Designing a minibinder against a plant X8 domain

Target, an X8 domain-containing protein from seed plants: MLSSNGQFEEWCIADEQTPEAELQIALDWACGKGGADCRMIQENQPCYFPNTVKDHASFAFNSYYQKFKHKGATCYFSSAAIITDLDPSHHSCKFEYLP

Starting design, an 84-residue minibinder: PEELYRVIVRSRRDHLEELGLDVRVEELPDGILVIFRHKRSGRITPVRITFEEYEEFRESLRRPRYAKLPYSVWLFIKNARDPR

Predicted complex (target, then binder):
């Protein structure tokens, strides 16, 4: 979807071809030292379900990417993440896009 | 083969940048060749995809949320490092 400045919106999500163990490691980094806000993927929070490593990693990766992309962060996560231009938001779980 | 090229360069933009890779895709009489070039060393790595593998990739595009790369292409990007 185009942003107000004519750029396509994009999100950073988990690569589903990446083994779950690697996604877990990247998720732990994003939520810890990476500085992503991971409250929303906790139990009883809007992004907890689906309760899979892939879906939780997608949220955390995007939170990290949107928060820090103008400060040099990229959507890499040791090859565990990919860029998508399709809004990954679902049900009550909103994936932010920050221009 | 242009669909495969577009998916690679868009979804793995930051992978290609981090790994220092260029990519191009060529159609052959019996398949598709995905050619990676390491920008610093100039090393060329061709990855061959059968037409059947390409069709499996195209079928994955019917799930518009996320396209899957052919396994050998995914594996190369996953393990690629500039030798220097």
């Amino acid at each position: 979807m185009l942003s107000s400045n004519g750029q396509f919106e994009e999100w950073c999500i988990a690569d589903e071809q990446t083994p779950e163990a690697e996604l877990q490691i990247a998720l732990d980094w994003a939520c810890g030292k990476g500085g992503a806000d991971c409250r929303m993927i906790q139990e009883n929070q809007p992004c907890y379900f689906p309760n899979t490593v892939k879906d939780h990693a997608s949220f955390a990766f995007n939170s990290y990417y949107q928060k820090f992309k103008h400060k040099g962060a990229t959507c890499y996560f040791s090859s565990a993440a990919i860029i998508t231009d399709l809004d990954p938001s679902h049900h009550s779980c909103k994936f932010e896009y920050l221009p | 083969p242009e669909e495969l090229y577009r998916v690679i360069v868009r979804s793995r933009r930051d992978h290609l940048e981090e790994l220092g890779l260029d990519v191009r895709v060529e159609e052959l009489p019996d398949g598709i060749l995905v050619i990676f070039r390491h920008k610093r060393s100039g090393r060329i790595t061709p990855v061959r995809i059968t037409f059947e593998e390409y069709e499996e990739f195209r079928e994955s595009l019917r799930r518009p949320r996320y396209a899957k790369l052919p396994y050998s292409v995914w594996l190369f990007i996953k393990n690629a490092r500039d030798p220097r």

The site combined the target's strand residues A81 to T84, its loop from T74 to S79, and a polar stretch from D15 to P19. The binder's first helix lay against the strand and loop, with S11 making a backbone hydrogen bond to target I83, and R12 and R13 forming salt bridges with target D15 and E10. A binder loop around positions 64 to 69 reached toward target Q17, while the third helix supplied W74 and K78.

Every structure and binding outcome here came from computation, and none was measured. Each variant was compared with its parent, the best design up to that point.

R12K with Y66W produced looser predicted binding than the parent, here the starting design. Lysine kept the salt bridge to target D15 and the packing on I82. In the binder loop, tyrosine had touched only target I13, whereas tryptophan also reached E16, I82, T84 and P88. Binder R65, however, came close to the like-charged target K54. That repulsion may have mattered, but the larger contact surface brought no net benefit.

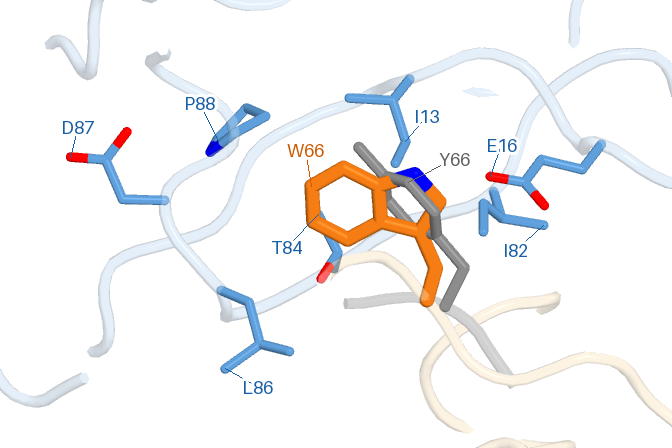
Y66W near target I13, E16, I82 and T84, with the old side chain gray, the new one orange and target residues blue. The close-ups each come from a single predicted structure, whose polar contacts are dashed; the text counts only contacts that most of the models share.

The H15Q variant was predicted to bind more tightly than the parent. Histidine in the first helix had packed on target Y76 and S79 and hydrogen-bonded to the backbone of A81. Glutamine kept these contacts and added bonds to the backbone of target C75 and Y76. Its flexible amide, both donor and acceptor, probably suited the loop's exposed peptide groups. H15Q was carried forward.

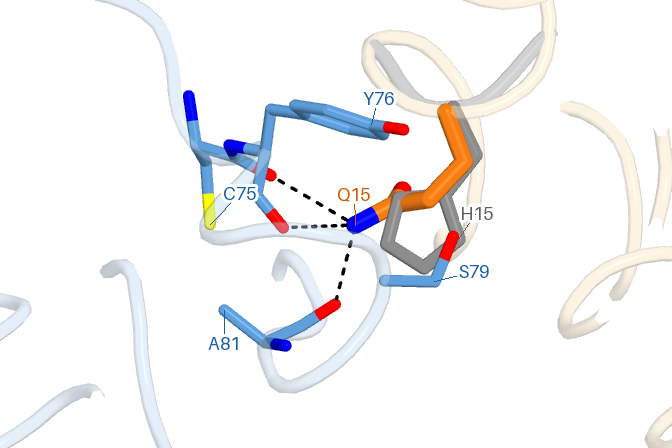
H15Q beside target C75, Y76, S79 and A81.

With R12N and W74Q in place, the prediction left the parent the better binder by far. Arginine had engaged target D15, Q17 and I82, while tryptophan had hydrogen-bonded to D15 and packed on Q17 and P19. No reliable pose emerged for the variant. Removing a charge and a large ring together plausibly left this patch without an anchor.

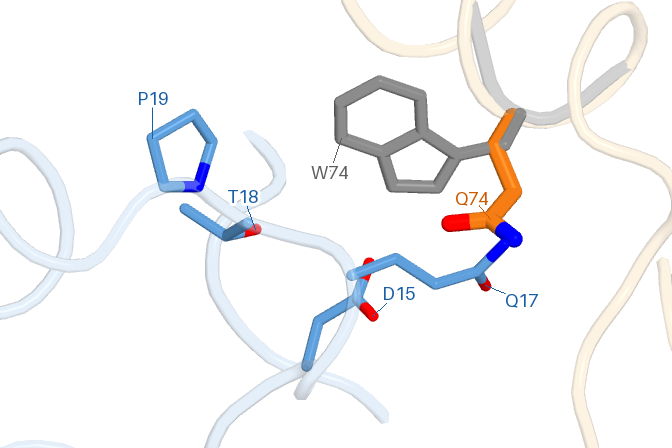
W74Q laid onto the parent's pose, near target D15, Q17, T18 and P19.

For predicted binding, S11R with D14E was strongly detrimental. Arginine preserved the backbone bond to target I83 and added packing on I82. Glutamate still lay against target T74 and C75 but lost aspartate's hydrogen bond to the C75 backbone. Neighboring binder residues R12, R13 and Q15 each lost a hydrogen bond too, suggesting that the longer side chains had unsettled the helix's fit.

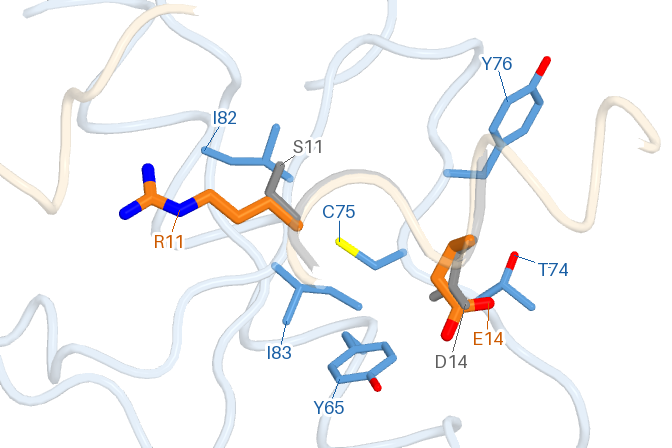
D14E and S11R near target T74, C75, I82 and I83.

Taken as a pair, R10Y and I77Q appeared to disfavor binding heavily in the model, which could not place the variant with confidence. Arginine in the first helix had formed a salt bridge with target D85, which tyrosine could not supply. Isoleucine in the third helix had only grazed target S79, so any cost there may have involved the binder's own fold.

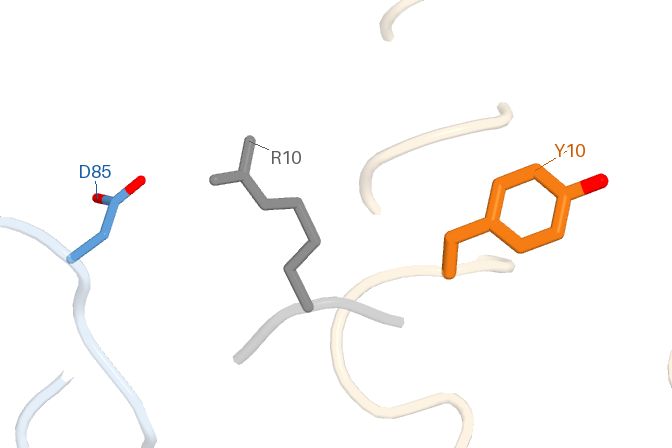
R10Y laid onto the parent's pose, beside target D85.

L19K with K68W, compared with the parent, gave tighter predicted binding. Leucine in the first helix had hardly reached target Y76 and S79, whereas lysine packed on the former and hydrogen-bonded to the latter. In the loop, tryptophan kept the old contact with target Q17 and added packing and a hydrogen bond at E16. Together these gains seemed to outweigh binder Q15's loss of its bonds to target C75 and Y76. Both mutations were retained.

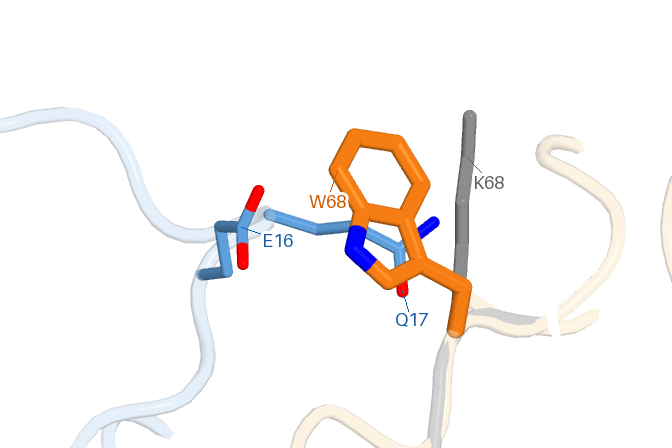
K68W beside target E16 and Q17.

The variant combining S11T, Q15N, Y66I and W68I was predicted to bind more loosely than the parent. Threonine kept the backbone bond to target I83, and both isoleucines maintained the loop's packing, although tryptophan's hydrogen bond to target E16 disappeared. Asparagine, one carbon shorter than glutamine, lost target Y76 and the A81 backbone. Insufficient reach was a plausible cause, but the four mutations were not separated.

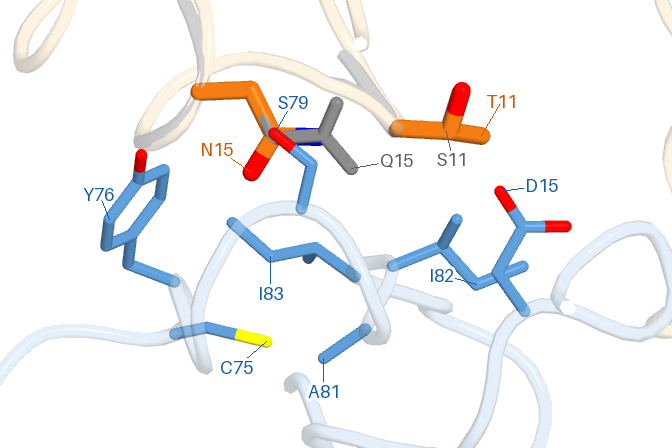
Q15N and S11T near target Y76, S79, A81 and I83.

With W74S in place, the parent was expected to remain the better binder. Tryptophan's hydrogen bond to target D15 and its packing on Q17 and P19 dwindled to faint contacts with D15 and Q17. Binder K78 left target E22 for D15, T18 and S79, but these new polar interactions apparently could not replace the ring.

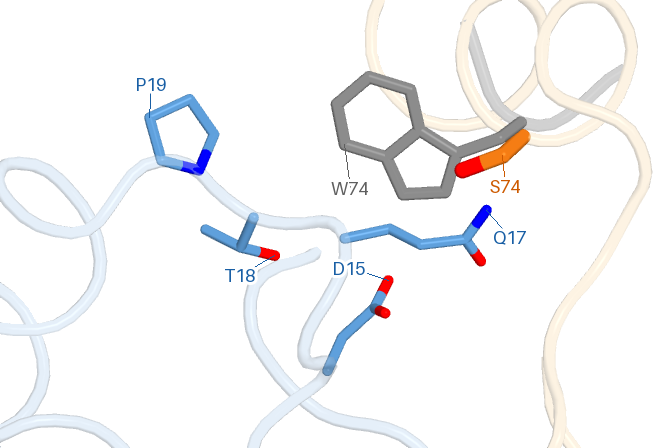
W74S near target D15, Q17, T18 and P19.

For computed binding, D14E with I77V was detrimental. Glutamate packed on target T74, C75 and Y76 but again missed the C75 backbone bond, suggesting that aspartate's shorter length positioned the carboxylate better. Valine gave up a marginal contact with target S79, and binder R65 lost its hold on target L86 and P88.

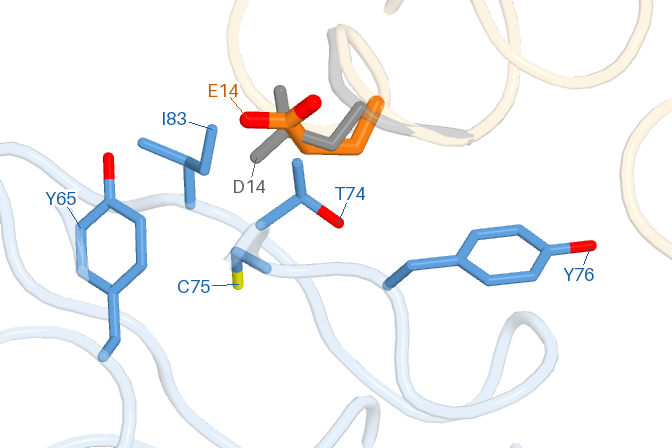
D14E beside target T74, C75 and Y76.

Taken on its own, R12Q appeared to disfavor binding in the prediction. Arginine had paired with target D15 and packed on I82, while glutamine only brushed them. Gains elsewhere, including a salt bridge from binder R10 to target D85, did not compensate. This single mutation supported the need for a long, positive side chain at position 12.

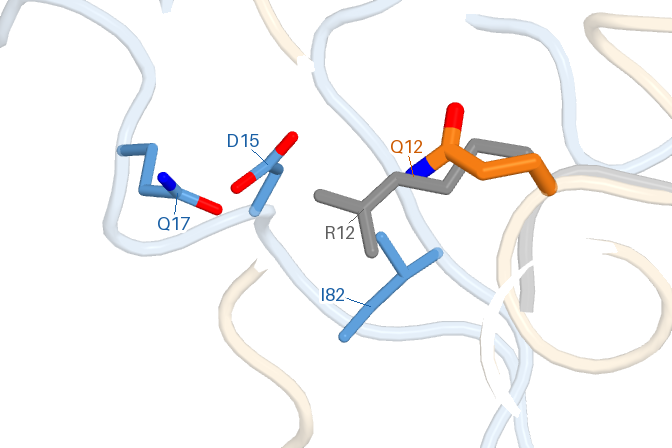
R12Q near target D15, Q17 and I82.

E3D, R10L, Y66V and A67G together produced tighter predicted binding than the parent. Leucine packed on target I83 and D85, where arginine had made only slight contact with I83. Valine exchanged tyrosine's contact with target E16 for packing on I13 and T84, and binder R65 formed a salt bridge with E16. Position 3 stayed off the interface and position 67 remained marginal. Better nonpolar fit around the target strand may explain the gain, though no mutation was isolated. All four entered the parent.

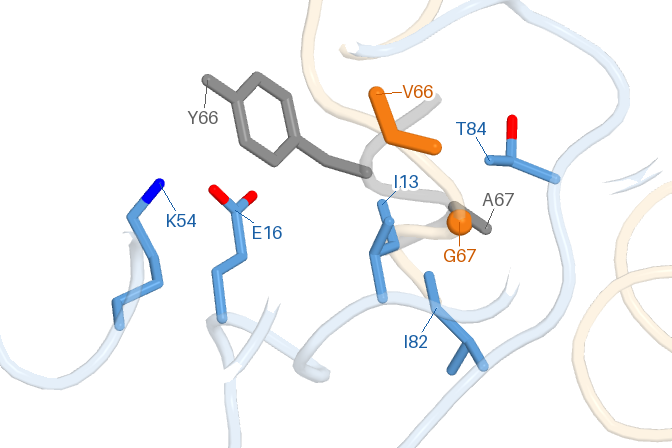
Y66V and A67G near target I13, E16, I82 and T84.

The variant with L10R, S11R, R12Y and H38F was predicted to bind far more loosely than the parent. Arginine at 10 surrendered most of leucine's packing, while arginine at 11 kept serine's contacts. Tyrosine replaced the salt bridge to target D15 with a hydrogen bond, and binder V66 lost target I13 and T84. Position 38, in a binder strand, made no lasting target contact either way.

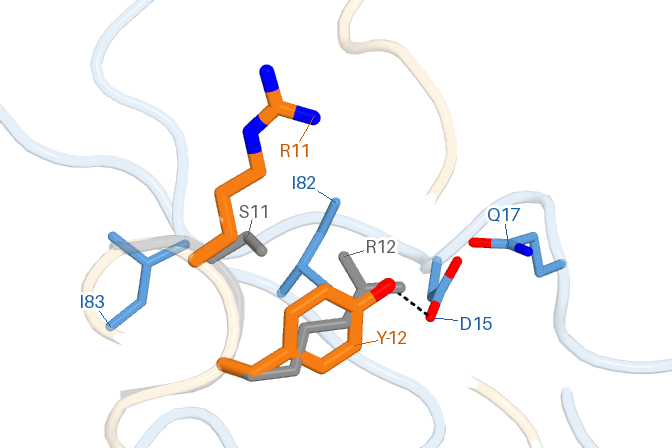
R12Y and S11R near target D15, Q17, I82 and I83.

With R13Y, Q15M, K19I and G67L in place, the parent was computed to be much the better binder, and the variant had no dependable pose. The mutations removed the side chains that had bonded to target E10, Y65, S79 and A81, and added bulk at a loop glycine. Stripping so many polar groups from the first helix was a plausible cause.

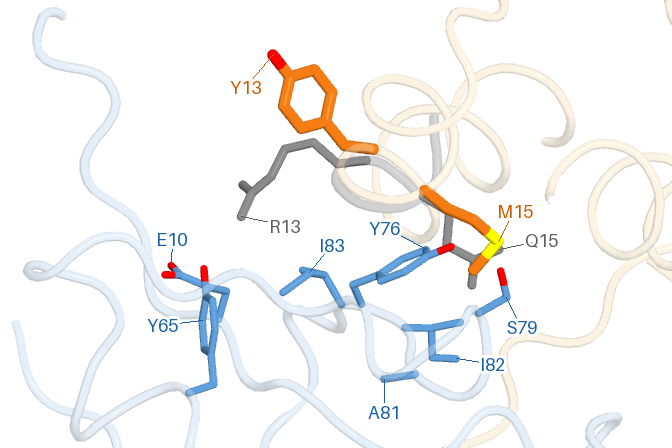
Q15M and R13Y near target E10, Y65, Y76, S79 and A81.

For modelled binding, the combination of L10R, S11R, Q15H and H38F was detrimental. Packing on the target strand thinned at positions 10 and 11. Histidine kept the bond to the target A81 backbone but lacked the one glutamine now made to S79, and binder K19 lost target Y76 and S79. The setback was smaller than when the same three companions had accompanied R12Y, consistent with the value of binder R12.

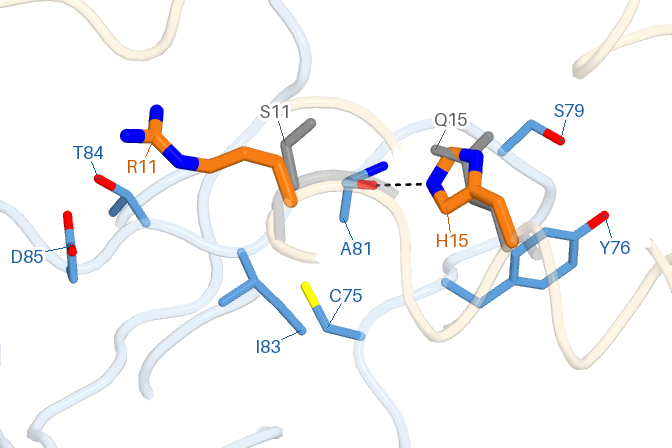
Q15H and S11R near target Y76, S79, A81 and I83.

Taken together, D14K and K78T appeared to disfavor binding severely in the prediction, which yielded no trustworthy pose. Lysine reversed the charge of the aspartate that had bonded to the target C75 backbone. Threonine, short and neutral, could not reproduce the salt bridge to target E22. Either loss could have contributed.

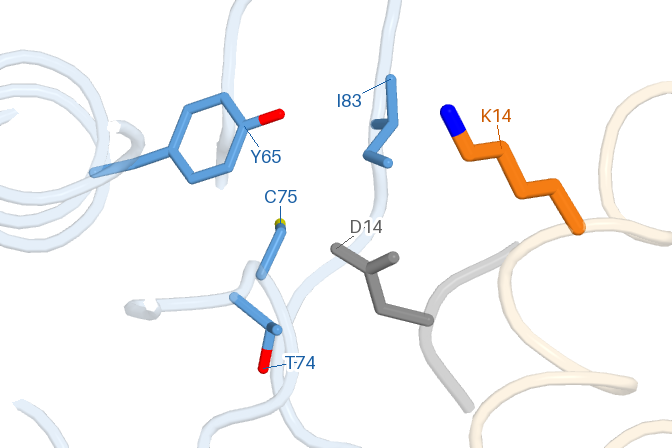
D14K laid onto the parent's pose, near target T74 and C75.

R12Y with W68Q, set against the parent, produced looser predicted binding. Tyrosine hydrogen-bonded to target D15 and Q17 and packed on I82, but lacked arginine's charge. Glutamine kept tryptophan's contact with target Q17. Binder L10 also lost its packing, and binder R65 approached the positive target K54. Hydrogen bonds seemed an incomplete substitute for the salt bridge.

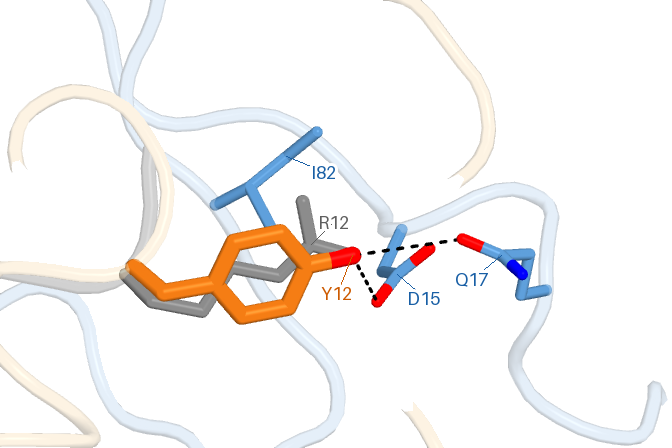
R12Y beside target D15, Q17 and I82.

The L69S variant was predicted to bind far more loosely than the parent and could not be docked convincingly. Leucine's contact had been a backbone hydrogen bond to target Q17, which serine could also make, so contacts alone did not explain the result. The leucine side chain may have held the binder loop in shape.

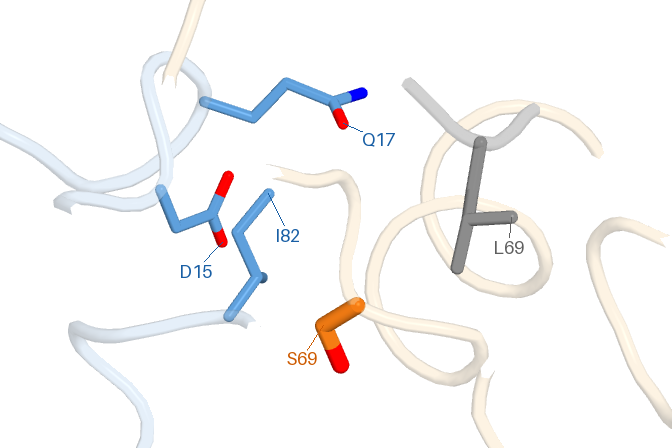
L69S laid onto the parent's pose, near target D15, Q17 and I82.

With L10F, R12N, D14E and L69E in place, the prediction favored the parent by a wide margin. The binder adopted a different pose, in which positions 10, 12 and 14 had no stable target contact and E69 merely grazed target K33. Disturbing the helix and loop anchors at once probably cost it the original fit.

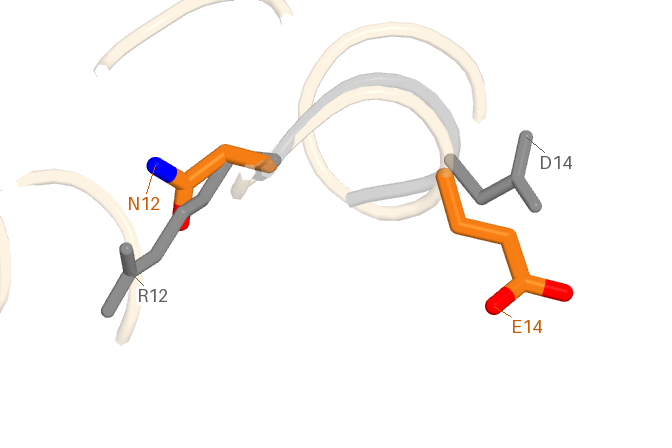
D14E and R12N with the parent laid onto the variant's pose, with no target residue near enough to draw.

The best design overall carried E3D, R10L, H15Q, L19K, Y66V, A67G and K68W. It was predicted to bind far better than the starting design, with a confidently modelled interface.

Final design: PEDLYRVIVLSRRDQLEEKGLDVRVEELPDGILVIFRHKRSGRITPVRITFEEYEEFRESLRRPRVGWLPYSVWLFIKNARDPR

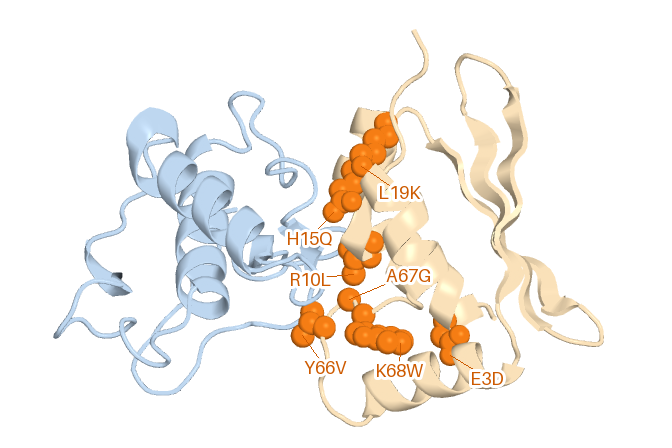
The final complex, with the target pale blue, the binder pale orange and side chains that differ from the start as orange spheres.

The predictions favored a first helix with side chains closely matched in length and charge to this site: arginine at 12 for target D15 and I82, a short aspartate at 14 for the target C75 backbone, and glutamine at 15 for the backbone around target A81. Binder S11 supplied the backbone bond to target I83, and binder R13 and K78 paired with target E10 and E22, although these were never tested singly. Single mutations supported tryptophan at 74, against target D15, Q17 and P19, and leucine at 69. Leucine at 10, lysine at 19, valine at 66 and tryptophan at 68 were favored only in combinations.

The predictions argued against neutralizing binder position 12, shrinking 74 or making 69 polar. Variants that enlarged 11 or lengthened 14 also fared poorly, always alongside other mutations. Extra contacts alone did not ensure better predicted binding, and the improved designs all kept the original charged and aromatic anchors at 12, 13, 14, 74 and 78.